Client: Which surface of the target, a thioesterase domain-containing protein from Rhodobacterales, does this minibinder cover?

The target sequence: MQESDRDPSDRARRIARAFIEAIPHGRALGMSVVDIGEGRAVIEMPYDTRLIGDPETGIIHGGAVSALMDTCGGAAVMAHPSGPVATATLDLRIDYMRGATPGAPILAEALCYHVTRTVAFVRAEARQAGEDGLVAAASGAFTLERAP

The starting binder: HNSEENEEVLAEITALLQALQERLGGNVWIIVEVEHDGESFFFVFVVDKEGDAAVDHVDDISYEEAMRILRENRDVVLDFLREFLERHQ

A model of the two together, with the target as the first chain:
Amino acid sequence: MQESDRDPSDRARRIARAFIEAIPHGRALGMSVVDIGEGRAVIEMPYDTRLIGDPETGIIHGGAVSALMDTCGGAAVMAHPSGPVATATLDLRIDYMRGATPGAPILAEALCYHVTRTVAFVRAEARQAGEDGLVAAASGAFTLERAP
Amino acid sequence: HNSEENEEVLAEITALLQALQERLGGNVWIIVEVEHDGESFFFVFVVDKEGDAAVDHVDDISYEEAMRILRENRDVVLDFLREFLERHQ
């Protein structure tokens, strides 16, 4: 038996996966956790025109990308070493650089880079797998609740 | 598979989660640790921007056992959710 079962990062991963699998829109868009821990999360969303309908030229539009980035930001907060027990989005500004290429999954990576007593600050990027370039970038703040 | 008691607990949790979402405006994620018979169990609560709420458990137990634990410890969970809501009113 390795000590991984007692690693706080491992518990954070199991909890974060439970959240992402529970979120209705995350399940509908097929989001899955690629990596998570130490205030960082990587979540993949597959390209699927049948679930969200086809944006004009087959390009996934901002609604699905914004949902992915918000979900990834929340996951990063819940994976922060400070051990938060609740979070909600306060503000998330997303800049869209280009449409996602049809047929390829989108990866979001988020980092909770600073926490105060009540607020967590997050930055995130969405990129396509195997490509060198941004689909979208985001920054924002989330509420942060700790156990009493 | 829900009993009347399960439906009552879940409805009250859902109402509190929806109130939190309306106050905060975004997706809300909450985890609560419940001690039951000397063991810890973790429950996750989510509500998305459309107000769709879900409750799930983290531990490797059946849904029926999780609902029993949640129901028998409803005051711990409801007090946490109410306190969270009060902090954001």

Consultant: It covers an exposed strand edge and the largely hydrophobic helical surface beside it. The binder's first strand pairs with the target's backbone at V85 and T87, its sheet lies over target I15, F19 and I23, and its second helix reaches target E145. All structures and outcomes here are computed, not measured.

Client: In the first trial, does F45A strengthen the binder's hold on the target?

Consultant: Yes, predicted binding strengthens, and this becomes the working design. Position 45, on the binder's second strand, only grazes target F19 with either side chain. Elsewhere, binder I31 gains target M78, and binder F80 shifts from target V85 to P148. Removing the ring may let the binder settle differently.

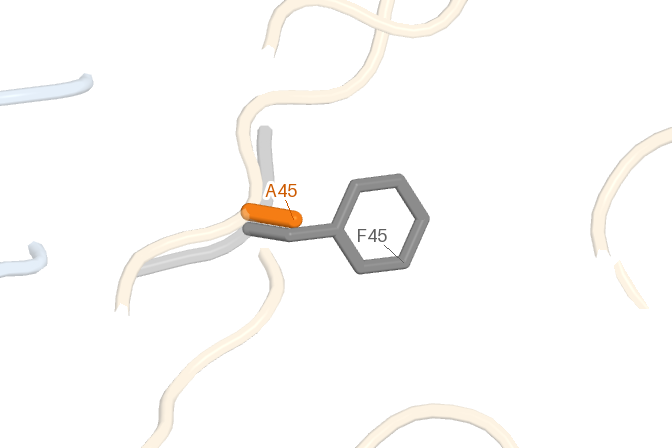
F45A, with no target residue near enough to draw; close-ups show old side chains in gray, new ones in orange and target residues in blue. Here and below, any dashes link polar atoms that lie close in one sampled model; the discussion ignores those that don't recur across predictions.

Client: Does I31G weaken the interaction?

Consultant: Yes, it is predicted to weaken it. On the first strand, isoleucine packs against target I15, F19, M78 and V85. Glycine keeps only the backbone hydrogen bond to V85, probably leaving a hydrophobic hollow unfilled.

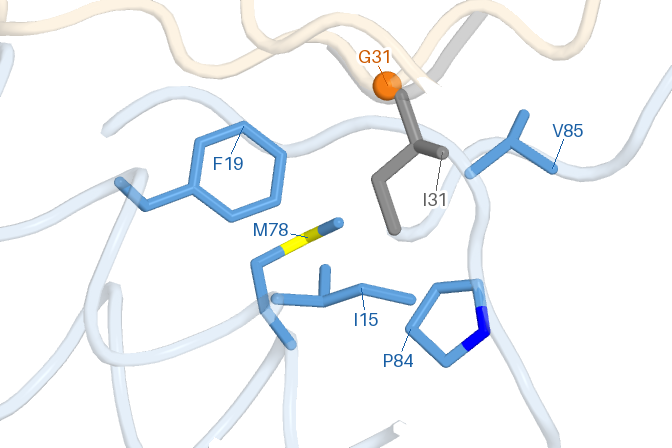
I31G beside target I15, F19, M78 and V85.

Client: Is the interaction likely to be reinforced by E83K/F84W?

Consultant: No, the prediction is that it is undermined. In the binder's second helix, position 83 loses its faint touch on target P148. W84 keeps phenylalanine's contacts with target A86 and E145 and adds a hydrogen bond to E145, while binder F80 leaves P148. The larger ring may fit awkwardly, but neither change is isolated.

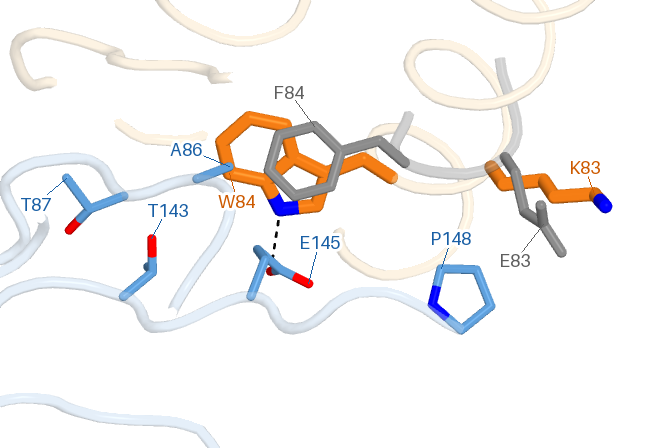
E83K/F84W near target A86, E145 and P148.

Client: Is V58K predicted to improve on the working design?

Consultant: No, it is a large predicted step backward. This loop valine rests on target R14 and I15, whereas lysine keeps only R14. Binder W29 also loses target I20, and binder I31 loses F19. A positive charge beside arginine plausibly unsettles the wider interface.

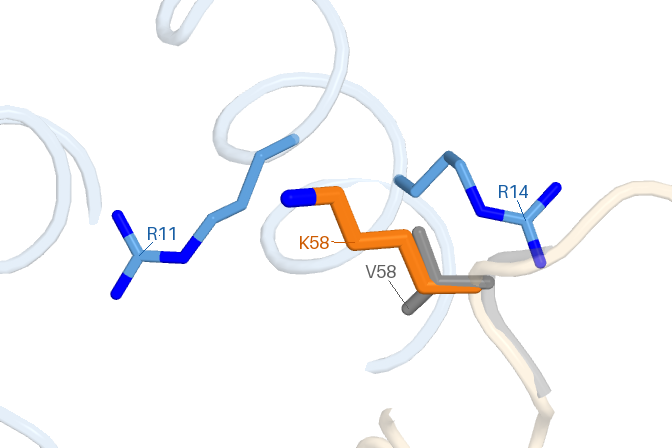
V58K near target R11 and R14, with the old binder laid onto the new pose.

Client: Evaluate E83Y against the working design.

Consultant: It probably matches it in modelled binding. Tyrosine packs against target P148, which glutamate only brushes. Aromatic rings often suit proline, but this peripheral contact seems to add little, and E83 stays.

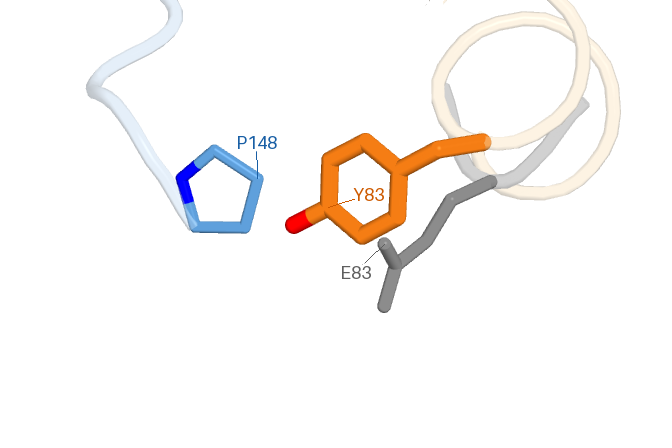
E83Y beside target P148.

Client: Does V44W strengthen the hold?

Consultant: No, predicted binding gets weaker. On the second strand, valine meets target A18 and F19, while tryptophan meets F19 and A22. Binder W29 loses target I20 and A75, and binder I31 loses F19, suggesting that the bulk props the sheet away from the helix.

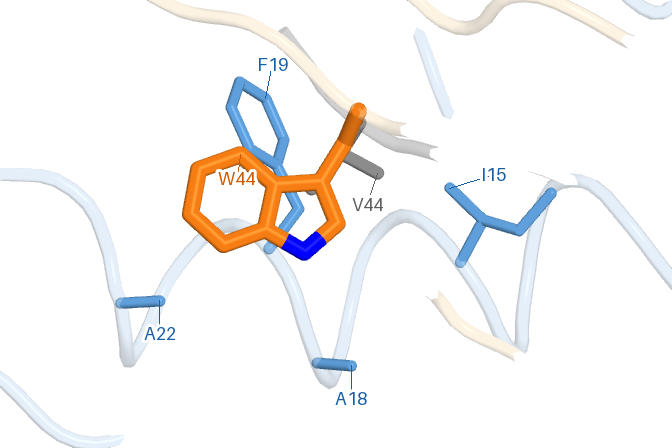
V44W facing target A18, F19 and A22.

Client: Does L24M/R87A weaken the interaction?

Consultant: No, the computed interaction is essentially unaffected, and neither change is kept. In the first helix, M24 retains target A88 and adds T143. In the second, A87 gives up arginine's salt bridge to target E145 and its hydrogen bond to the R146 backbone. Those links may be dispensable, or the methionine may compensate.

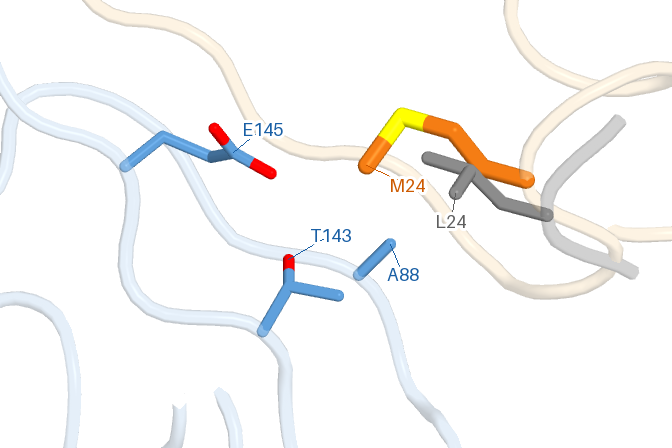
L24M near target A88, T143 and E145.

Client: Is L24F likely to reinforce the interaction?

Consultant: No, predicted binding is left about as it is. Phenylalanine keeps target A88 and also reaches L90 and T143, while binder N27 loses its hydrogen bond to target D70. There seems to be room for a ring but no net reward, so L24 stays.

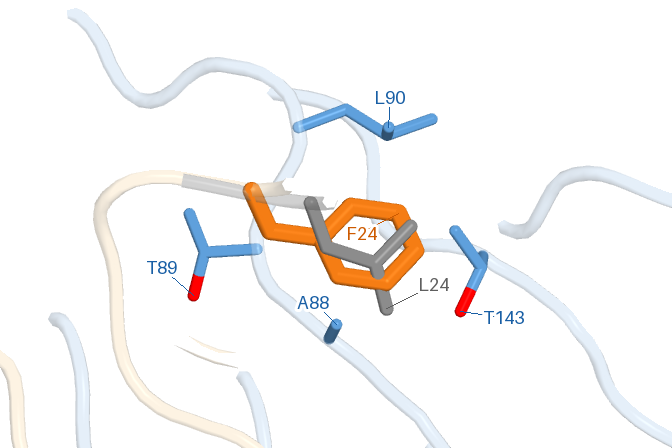
L24F beside target A88, L90 and T143.

Client: Would L24E/R87K be an improvement?

Consultant: No, a step backward in the predictions. E24 still touches target A88, but binder V28 no longer does. K87 keeps the salt bridge to target E145 and loses the bond to R146. Since losing arginine altogether is tolerated alongside L24M, I suspect the charge against nonpolar A88, though this pair cannot prove it.

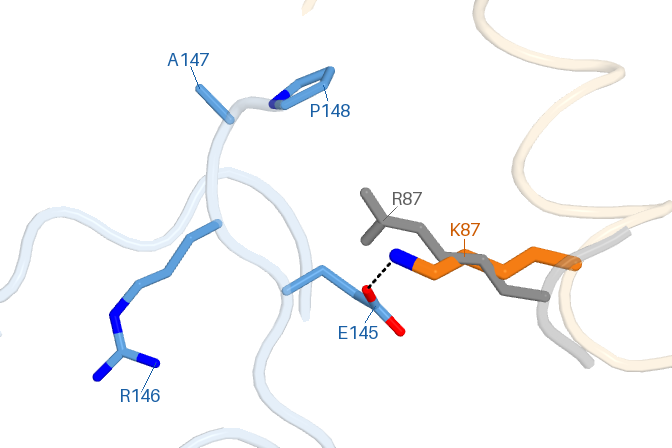
R87K near target E145, R146 and P148.

Client: How does I31L compare with the working design?

Consultant: It probably outperforms it in predicted binding, and is carried forward. Leucine keeps target I15, F19 and V85 and the backbone bond, but drops M78. Binder D48 gains target I23, P24 and a hydrogen bond to the H25 backbone, while the N27 bond to target D70 disappears. Those same shifts accompany I31G, so leucine's shape in the hollow is the likelier explanation.

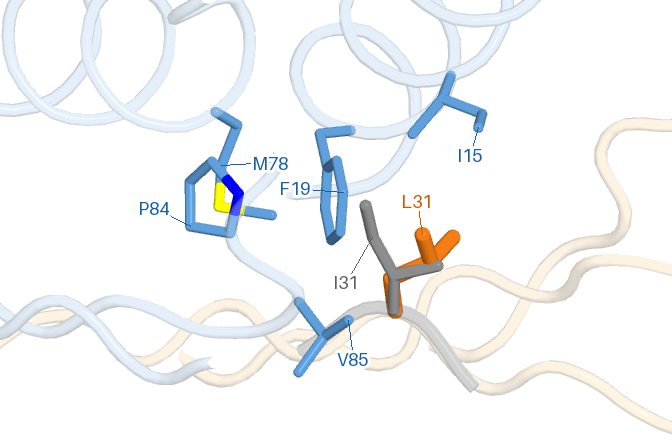
I31L among target I15, F19, M78 and V85.

Client: Does D60N strengthen the hold?

Consultant: No, predicted binding stays roughly where it is. The loop aspartate has no lasting target contact, and asparagine only skims target Q2 and D5. The position seems too peripheral for this change to matter, and D60 remains.

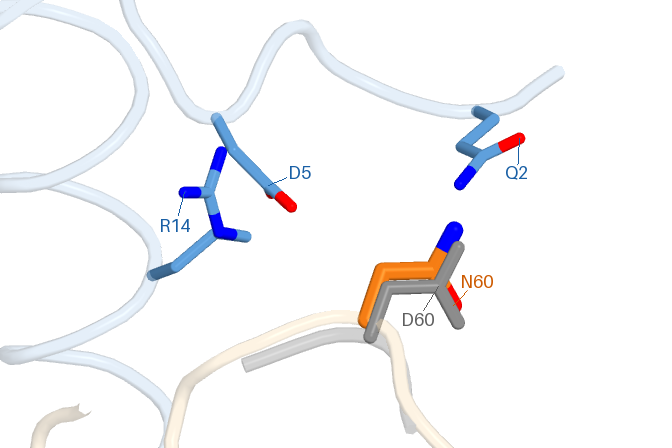
D60N near target Q2, D5 and R14.

Client: Does V28A weaken the interaction?

Consultant: Yes, the modelled interaction weakens. Both side chains touch target A88 from the first strand, so the contacts alone do not explain it. Valine fills more space and favors strand geometry, which may support the backbone pairing.

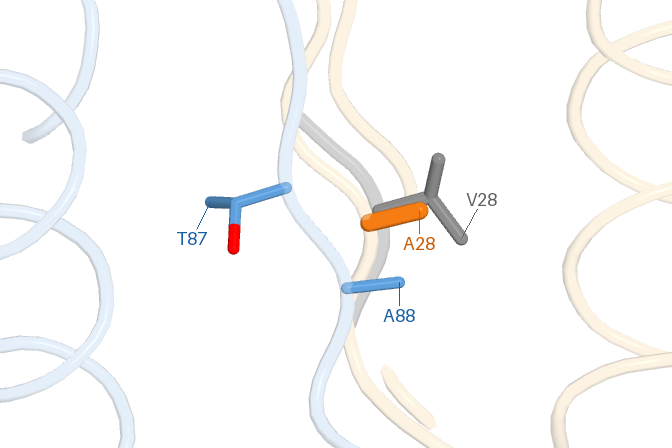
V28A beside target T87 and A88.

Client: Is I30W/V44L likely to reinforce the interaction?

Consultant: No, it is predicted to undermine it severely. First-strand W30 contacts only target A86, as isoleucine does, and L44 adds target A22 to A18 and F19. Meanwhile binder L24 loses target A88, and binder W29 loses I20. Enlarging residues on both strands may spoil the fit, though their shares cannot be separated.

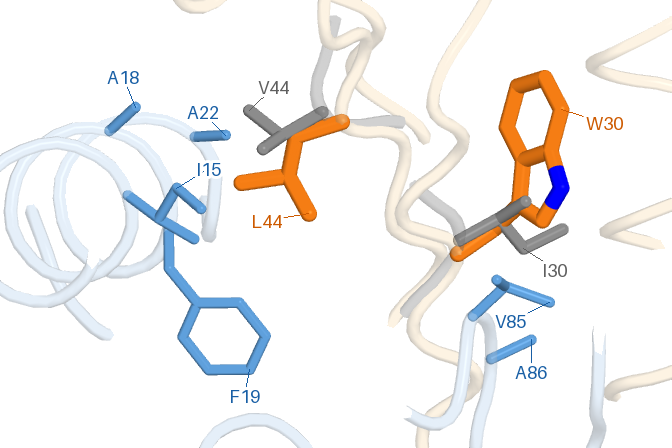
I30W/V44L near target A18, F19, A22 and A86.

Client: Is V46I an improvement on the working design?

Consultant: No, the predictions are roughly equal, so V46 stays. Both second-strand residues cover target F19, A22 and I23, although with isoleucine binder D48 loses I23 and P24. Either branched hydrophobe seems to suit this patch.

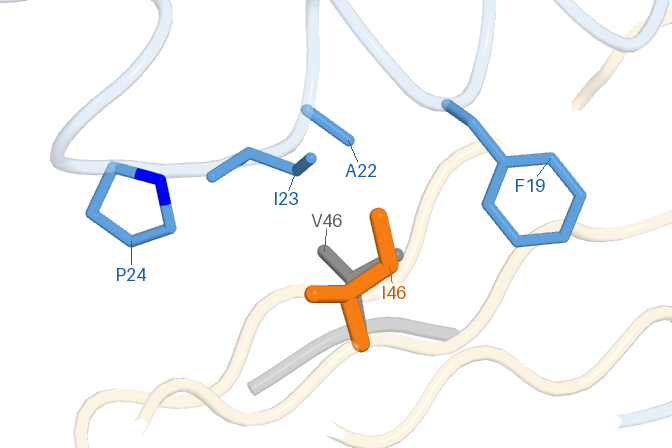
V46I against target F19, A22 and I23.

Client: Evaluate V58Y against the working design.

Consultant: It probably underperforms in computed binding. Tyrosine keeps target R14 and I15 and adds R11, so lost contacts are not the explanation. With lysine also faring badly, this loop position may prefer a compact nonpolar side chain.

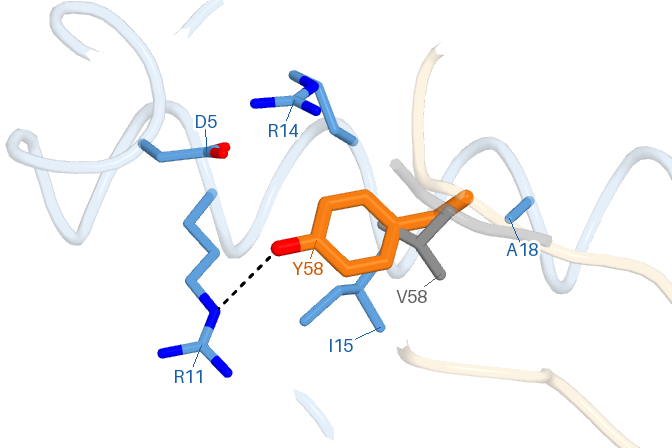
V58Y beside target R11, R14 and I15.

Client: Does L31W/A54V strengthen the hold?

Consultant: No, binding is expected to get weaker. W31 keeps leucine's partners and adds a hydrogen bond to the backbone of target P84. On the third strand, V54 adds target A22 to P24, but binder D48 loses I23 and P24, and binder N27 loses I23. Either larger side chain could be crowding the interface.

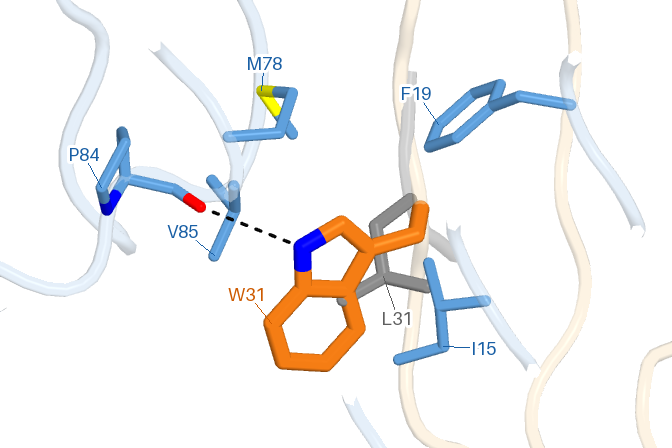
L31W among target I15, F19, P84 and V85.

Client: Does W29M/E83K weaken the interaction?

Consultant: No, the predicted interaction tightens, and both changes enter the working design. On the first strand, M29 keeps target F19, T71, G74, M78 and T87, including the backbone bond, while giving up tryptophan's I20, I23 and A75. K83 lies against target P148, as glutamate does in the design it replaces. Flexible methionine may fit the pocket more comfortably, or lysine may suit nearby target E145; neither change is tested alone.

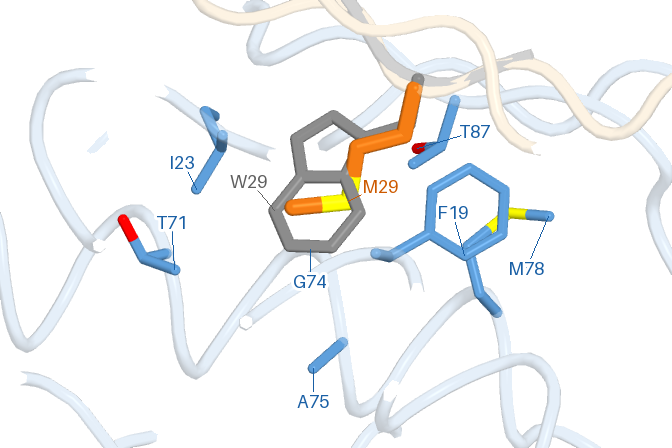
W29M among target F19, T71, G74, M78 and T87.

Client: Is V44A likely to reinforce the interaction?

Consultant: No, predicted binding is left much as it is, and V44 stays. Alanine still reaches target A18 and F19. Given the result with tryptophan, this site seems to tolerate shrinking better than added bulk.

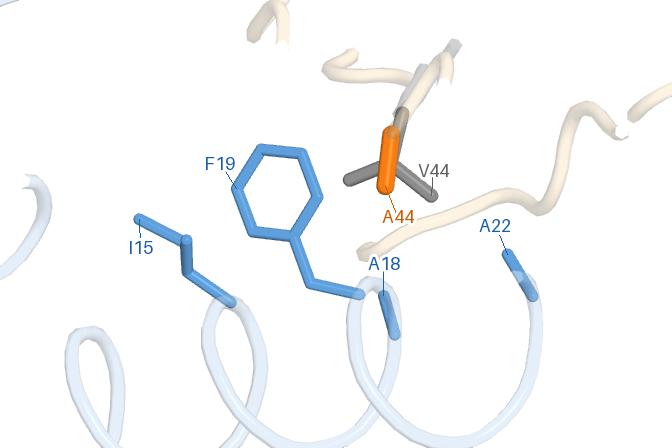
V44A facing target A18 and F19.

Client: Which design is best overall?

Consultant: The one carrying W29M/I31L/F45A/E83K. Its predicted binding is far better than the starting binder's, and its interface is modelled with confidence.

Its sequence: HNSEENEEVLAEITALLQALQERLGGNVMILVEVEHDGESFFFVAVVDKEGDAAVDHVDDISYEEAMRILRENRDVVLDFLRKFLERHQ

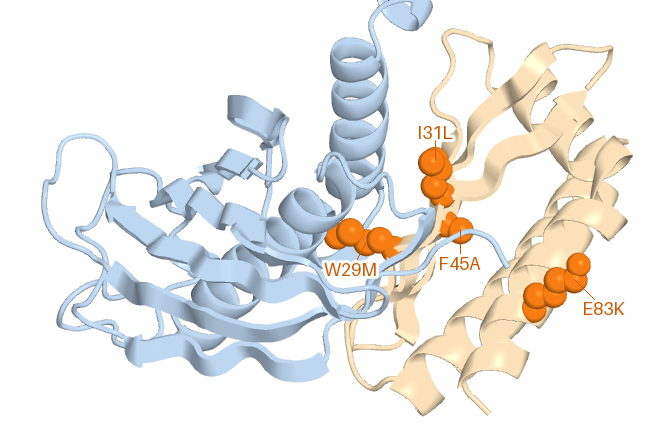
The whole final complex, with the target pale blue, the binder pale orange and side chains that differ from the start as orange spheres.

Client: What does this target want from a binder?

Consultant: The predictions favor a strand that pairs with target V85, T87 and T89 and carries well-fitted hydrophobic side chains. Binder position 31 does best with leucine against target I15, F19 and V85. Methionine at 29, in the company of K83, suits the pocket around target F19, T71 and M78, and valine beats alanine at 28. Behind that strand, the binder is best served by valine or alanine at 44, valine or isoleucine at 46, alanine rather than phenylalanine at 45, and valine at 58 beside target R14 and I15.

At the margins, binder position 24 accepts several hydrophobes, and the second helix covers target E145 and P148, though its salt bridge may be optional. The predictions argue against glycine at 31, tryptophan at 44, and lysine or tyrosine at 58. Glutamate at 24 and tryptophan at 30, 31 or 84 are also suspect, but appear only in paired changes. Across this surface, they favor a close fit over extra bulk or added contacts.